# Side-chain replacements in a nanobody against an archaeal dihydrofolate reductase

The starting design is a 126-residue nanobody that meets an archaeal dihydrofolate reductase with all three CDR loops. All structures and binding changes here come from computation, and none has been checked by experiment.

Target sequence: MRIVALVACDLNGAIGKQGDLPWRLPSDLARFKQRTMGAPIIMGRKTYESIGRPLPGRLNIVISRTSNFEGVIMARSPAAAITACGAVDEAFIIGGGEIYRLFDLDILELTVVQTTIEGADTFFEIPAQMEISSIAESQQGENDEHPWVLKILERTQ

Starting nanobody: QVQLVESGGGLVQAGGSLRLSCAASGRTRSLIEMGWFRQAQGKEREFVATINLYFGDEYYTNSVKGRFTISRDDATNTVYLQMNSLKPEDTAIYYCAARHGGKRPPKDLVKMFAYWGQGTQVTVSS

Predicted complex (target, then binder):
Amino acid sequence: MRIVALVACDLNGAIGKQGDLPWRLPSDLARFKQRTMGAPIIMGRKTYESIGRPLPGRLNIVISRTSNFEGVIMARSPAAAITACGAVDEAFIIGGGEIYRLFDLDILELTVVQTTIEGADTFFEIPAQMEISSIAESQQGENDEHPWVLKILERTQ
Amino acid sequence: QVQLVESGGGLVQAGGSLRLSCAASGRTRSLIEMGWFRQAQGKEREFVATINLYFGDEYYTNSVKGRFTISRDDATNTVYLQMNSLKPEDTAIYYCAARHGGKRPPKDLVKMFAYWGQGTQVTVSS
Repeated sequence: MRIVALVACDLNGAIGKQGDLPWRLPSDLARFKQRTMGAPIIMGRKTYESIGRPLPGRLNIVISRTSNFEGVIMARSPAAAITACGAVDEAFIIGGGEIYRLFDLDILELTVVQTTIEGADTFFEIPAQMEISSIAESQQGENDEHPWVLKILERTQ
Repeated sequence: QVQLVESGGGLVQAGGSLRLSCAASGRTRSLIEMGWFRQAQGKEREFVATINLYFGDEYYTNSVKGRFTISRDDATNTVYLQMNSLKPEDTAIYYCAARHGGKRPPKDLVKMFAYWGQGTQVTVSS
């Protein structure tokens, strides 16, 4: 089973500032939906609380030591989250920022938003063993606030 | 502050179609979900359809699946409800609703939503 992280960051690797939604990128969100449909998605408690409901058509796995939510699979550890995925080809880590580093990633699909967040306080760091395997052309859908570039990174080992 | 303005309600014969619109204005950037609830005479307000504005996912109550379609116009902060194959049971006041994200979502979907429109009447004659 491949563990795939889906991450959006600015040009400096910033992913957030004090809980604010840093951008709206409807075309990247459409890509996210298409990419994850039918697969397990793994998220932290805060990410799930932000959406408030299970995402349809996907096995929703929420990591928390103490919280309980109906309609999703609660995992008390990263190992429990992986076990809950079952026999599938891919499982997706969708955030938040503290969740990505709990897993040994096979693939990183990184949306690099062509902007810089002023006063950012949360950053994503690419794991050292991951190398760029492709970089897509810059794109901006009709209602995207910024242009963005999709980078695919893969584990070298 | 978010203001929601519905339009598109009316009288239609069973089997007919209507399209409801909801335009959001004000502090709309932090909205995470918008959609439609309805309240029939003498009944409680119930969930109909919503769309997650961050993830794009659509949610429907079972009685409207396959007949109603929620959609969003990304350019205008407007959400639509296309209602096809209407039945007399669909007669209700339809309310647009919107919410921000929350720390612990309540089980009652109505309580999750902080902003409400004035409502638009949909009447389906047999």

Numbering is sequential, not an antibody scheme, and residues belong to the nanobody unless assigned to the target. In CDR2, Phe55 rests against target Phe32, Ile51 and Leu55, while Asp57 pairs with target Arg58. In CDR1, Arg29 and Glu33 form salt bridges with target Glu145 and Arg53, respectively. CDR3 covers target Gly52 and Arg53.

## I32M/F55Y/P105I

The prediction for I32M/F55Y/P105I is a large improvement on the start. Tyr55 keeps the hydrophobic contacts of Phe55, and Met32 in CDR1 grazes target Leu21, Ser50 and Ile51. In CDR3, Pro105 lies only against target Gly52, whereas Ile105 also reaches target Tyr48, Glu49 and Phe69. This wider packing plausibly helps, although no replacement is isolated. The variant becomes the current lead.

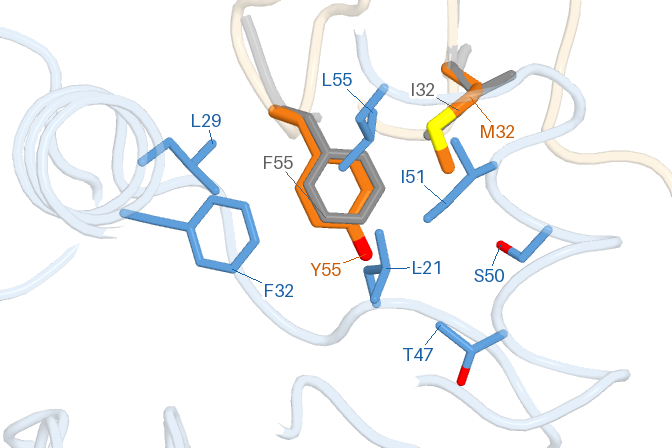
F55Y and I32M near target Leu21, Phe32, Ile51 and Leu55, with old side chains gray, new ones orange and target residues blue. Dashes in these pictures mark polar contacts in a single prediction; the description keeps to bonds found in a majority of the models.

## Y55R/L109F

For Y55R/L109F, predicted binding strength shrinks sharply. No reliable pose emerges, so the cause is uncertain. Arginine may fit poorly in the nonpolar patch around Tyr55, or phenylalanine may crowd target Arg53, which Leu109 contacts.

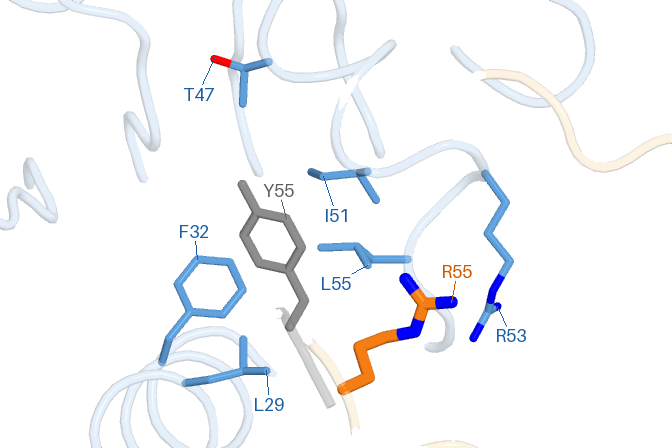
Y55R beside target Phe32, Ile51 and Leu55.

## Y54R

Y54R is predicted to stabilize binding and joins the current lead. This CDR2 position keeps target Leu21 but releases target Leu29. Elsewhere, Arg29 loses a hydrogen bond to target Pro22, and Arg72 no longer sits near target Arg24. Reduced repulsion may contribute, but the contacts offer no clear explanation.

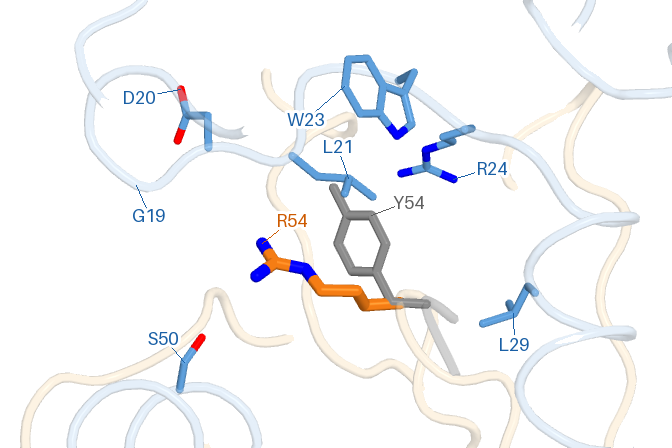
Y54R beside target Asp20, Leu21 and Leu29.

## L109P/V110I

Next to the current lead, L109P/V110I is expected to bind far worse. Pro109 gives up leucine's packing against target Arg53, while position 110 has no lasting contact before or after. Proline may also distort CDR3.

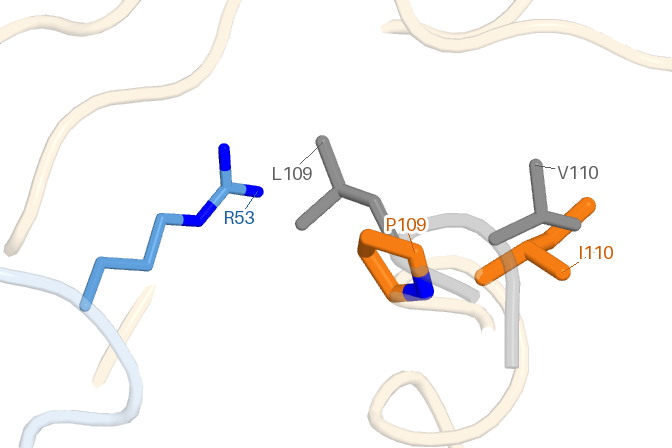
L109P and V110I with target Arg53.

## R29Y/D57F

With R29Y/D57F, the modelled grip is far weaker, and the nanobody cannot be placed reliably. Both replacements remove charges, and losing the salt bridges to target Glu145 and Arg58 is a likely cause.

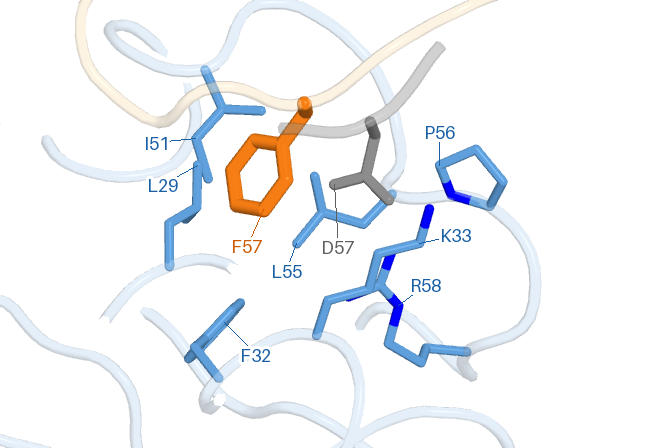
D57F near target Leu55, Pro56 and Arg58.

## S30R

Introduced into the current lead, S30R produces a predicted loss in binding. Ser30 only brushes target Asp20, whereas Arg30 forms a salt bridge with it. However, Arg27 loses its own bridge to that aspartate, suggesting that the two CDR1 arginines compete for one partner.

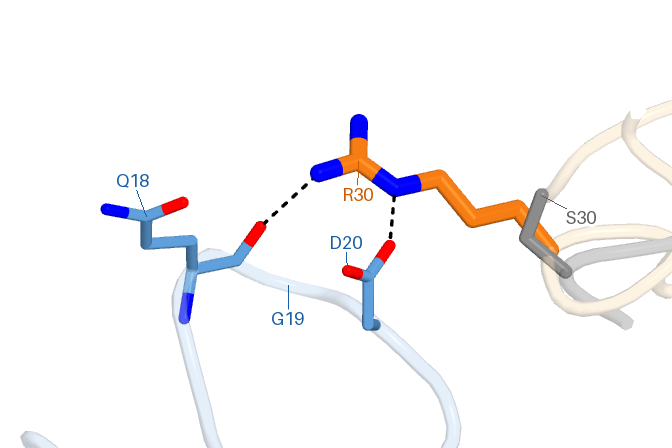
S30R beside target Gln18, Gly19 and Asp20.

## R54Y/Y55F/G56D

R54Y/Y55F/G56D is a predicted setback. Tyr54 regains target Leu29, Phe55 keeps the same partners, and Asp56 adds a backbone hydrogen bond to target Lys33. Meanwhile, Met32 loses its packing against target Ser50 and Ile51, and Thr28 its bond to target Arg24. Undoing the favorable Y54R probably accounts for part of the decline.

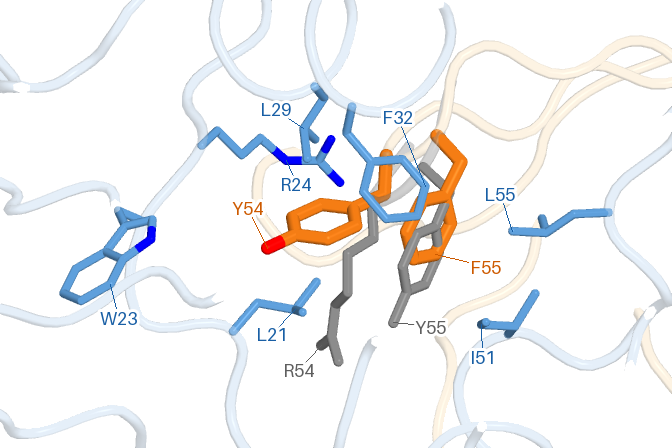
Y55F and R54Y among target Leu21, Leu29, Phe32 and Ile51.

## T28Q/Y55I/R99L

For T28Q/Y55I/R99L, computed binding strength falls steeply, with no dependable pose. Isoleucine may fill the hydrophobic patch less fully than Tyr55. Leucine also lacks the groups through which Arg99, in CDR3, bonds to the backbone of target Ser50 and Ile51.

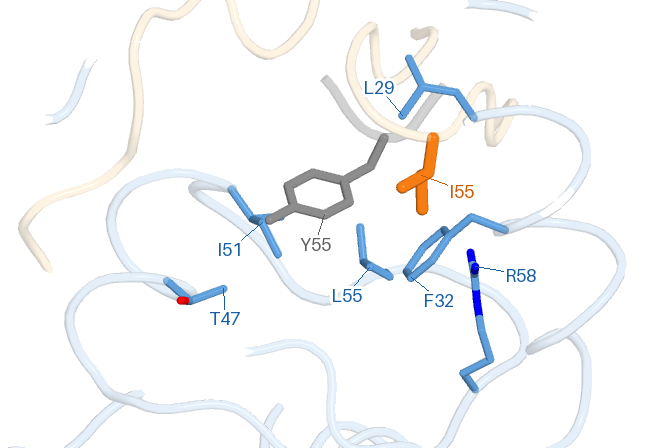
Y55I facing target Phe32, Ile51 and Leu55.

## G56D/G101P

G56D/G101P is predicted to be strongly stabilizing for binding and becomes the current lead. Both glycines make only glancing contact. Asp56 now lies against target Leu29 and makes a backbone hydrogen bond to target Lys33, while Pro101 settles on target Ser50. Arg54 also gains a bond to the backbone of target Gly19. Replacing flexible glycines may steady CDR2 and CDR3. Neither replacement earns sole credit, and G56D also appears in an earlier setback.

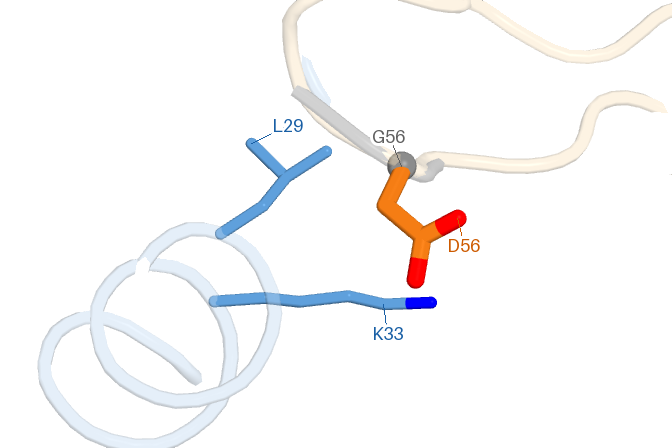
G56D beside target Leu29 and Lys33.

## R29K/R54K/E58Y

Compared with the current lead, R29K/R54K/E58Y is predicted to bind far worse. Lys29 keeps the bridge to target Glu145 but loses target Leu21. Lys54 contacts that leucine instead of bonding to target Gly19, and position 58 stays peripheral. Charge alone may not substitute for arginine's flat, multiply bonding guanidinium group.

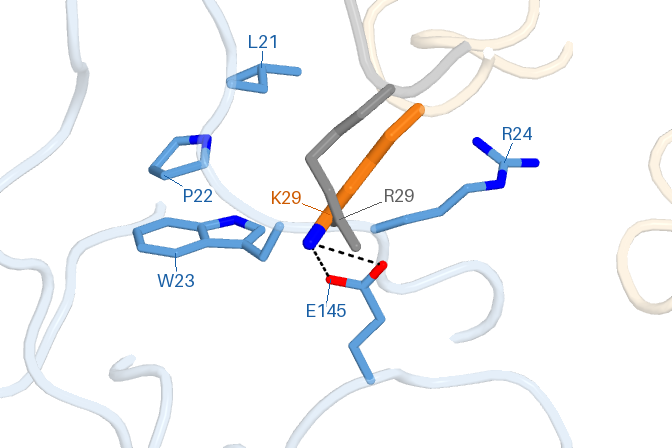
R29K near target Leu21, Arg24 and Glu145.

## Y59A/G102D

With Y59A/G102D, the expected grip is much poorer and the placement unresolved. Alanine removes the ring lying against target Arg53 and Pro56, along with the hydrogen bond to target Pro54. Aspartate may also disturb the backbone pairing between Gly102 and target Ser50.

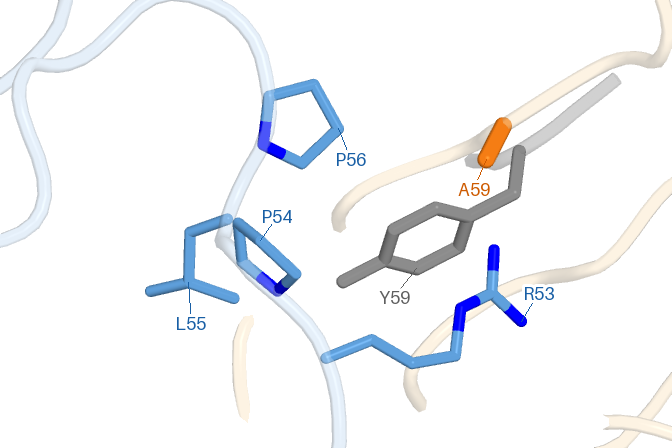
Y59A beside target Arg53, Pro54 and Pro56.

## R29S/S30K/D56G

R29S/S30K/D56G produces a large computed loss in binding. Ser29 abandons target Leu21 and Glu145, and Gly56 gives up target Leu29 and the bond to target Lys33. A new bridge from Lys30 to target Asp20 apparently cannot compensate.

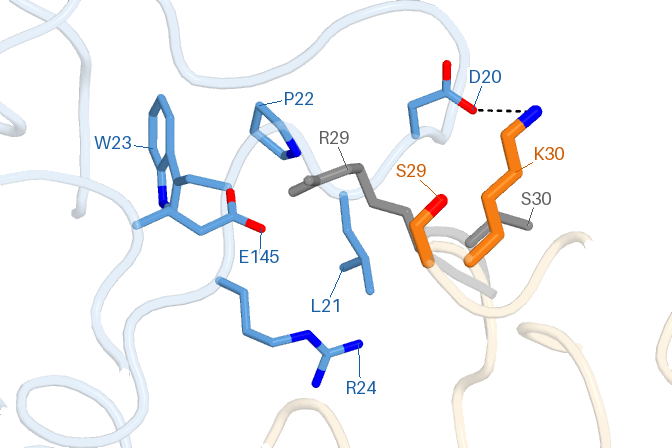
R29S and S30K near target Asp20, Leu21 and Glu145.

## R29V/Y59G

The prediction for R29V/Y59G is a major setback, without a trustworthy pose. Valine cannot pair with target Glu145, and glycine has no ring to lay against target Arg53 and Pro56, so both CDR1 and CDR2 probably lose an anchor.

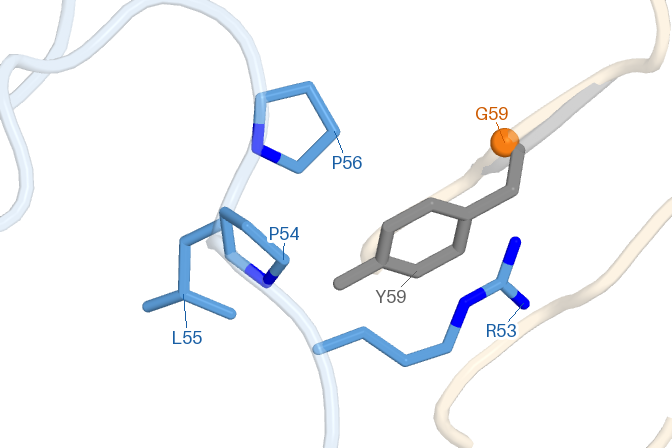
Y59G laid onto the earlier design's pose, near target Arg53 and Pro56.

## M32G/E33D/D56S

For M32G/E33D/D56S, modelled binding strength drops greatly. Asp33 preserves the bridge to target Arg53, and Ser56 the bond to target Lys33. However, Gly32 loses target Ser50 and Ile51, Ser56 loses target Leu29, and framework Phe47 leaves target Arg53. Retaining polar links seems insufficient when the surrounding packing goes.

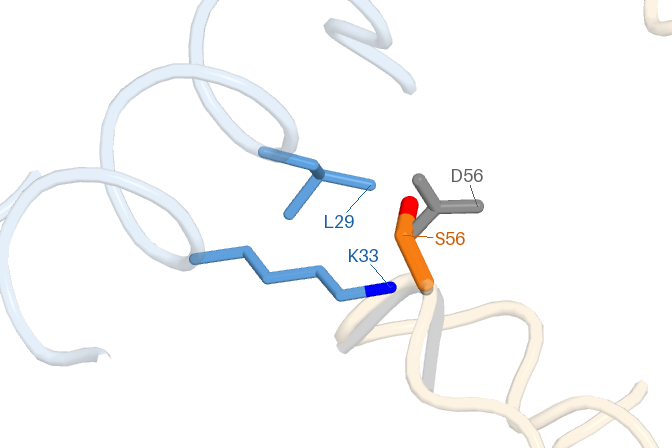
D56S beside target Leu29 and Lys33.

## T28D/E33D/D57Y

T28D/E33D/D57Y is predicted to be strongly destabilizing for binding, and its pose is uncertain. Tyrosine cannot reproduce the salt bridge from Asp57 to target Arg58. Shortening Glu33 or adding charge at position 28, which skims target Arg24, may also matter.

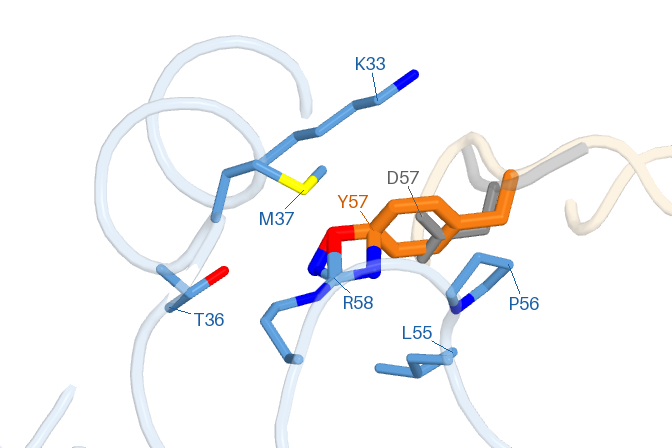
D57Y near target Lys33, Pro56 and Arg58.

## R29P/I105K

Next to the current lead, R29P/I105K is expected to bind worse. Pro29 loses target Leu21 and Glu145. Lys105 keeps target Phe69 and bonds to the backbone of target Asn68, but releases target Tyr48, Glu49 and Gly52. Pro106 picks up target Gly52 and Phe69, perhaps cushioning the loss.

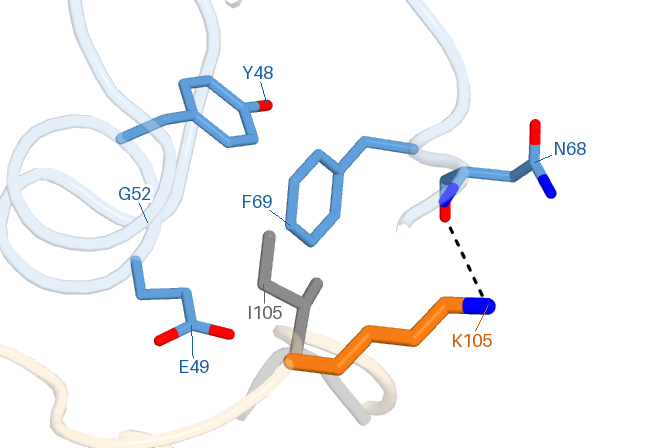
I105K among target Tyr48, Asn68 and Phe69.

## R29Y/D56Y/R99W

With R29Y/D56Y/R99W, the predicted grip is far worse, and no pose is well supported. Three charged residues become bulky aromatics. This probably sacrifices the bridge to target Glu145 and the bonds to target Ser50 and Ile51, and may crowd target Leu29.

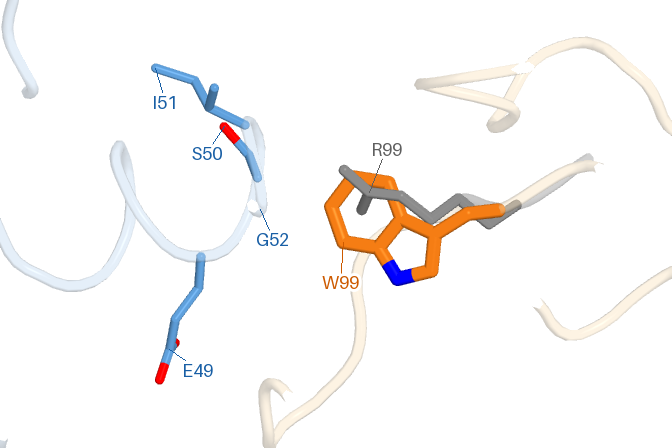
R99W beside target Ser50, Ile51 and Gly52.

## T50K/Y59T

Introduced into the current lead, T50K/Y59T produces a large predicted loss in binding and leaves the pose unsettled. Thr50 hydrogen-bonds to target Arg53, which lysine would likely repel. Thr59 is probably too short to replace tyrosine against target Pro54 and Pro56.

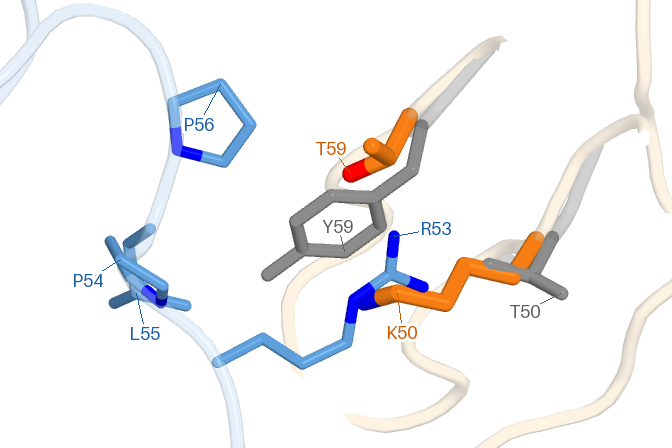
Y59T and T50K laid onto the earlier design's pose, near target Arg53, Pro54 and Pro56.

## I32M/Y54R/F55Y/G56D/G101P/P105I

The best design overall carries these six replacements. It is predicted to bind far better than the start, with a confidently modelled interface.

Its sequence: QVQLVESGGGLVQAGGSLRLSCAASGRTRSLMEMGWFRQAQGKEREFVATINLRYDDEYYTNSVKGRFTISRDDATNTVYLQMNSLKPEDTAIYYCAARHPGKRIPKDLVKMFAYWGQGTQVTVSS

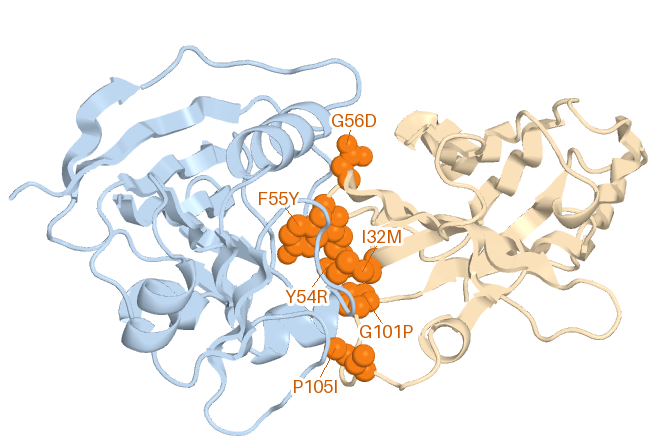
The whole complex, with the target pale blue, the nanobody pale orange and side chains that differ from the start as orange spheres.

The predictions favor an aromatic residue at 55 against target Phe32, Ile51 and Leu55, and tyrosine at 59 along target Arg53 to Pro56. They also favor nonpolar packing from Met32, Ile105 and Leu109, and Asp56 with Pro101 in place of glycines.

Around this packing, the preferred charges are Arg27, Arg29, Glu33 and Asp57, facing target Asp20, Glu145, Arg53 and Arg58, respectively. Arg54 and Arg99 add hydrogen bonds to the target backbone. Among the retained replacements, only Y54R is tested alone, so most of these preferences are inferred from combinations.

The predictions argue against trimming the packing residues, exchanging salt bridges for aromatics, placing positive charge at 50 or 55, and adding a rival partner for target Asp20.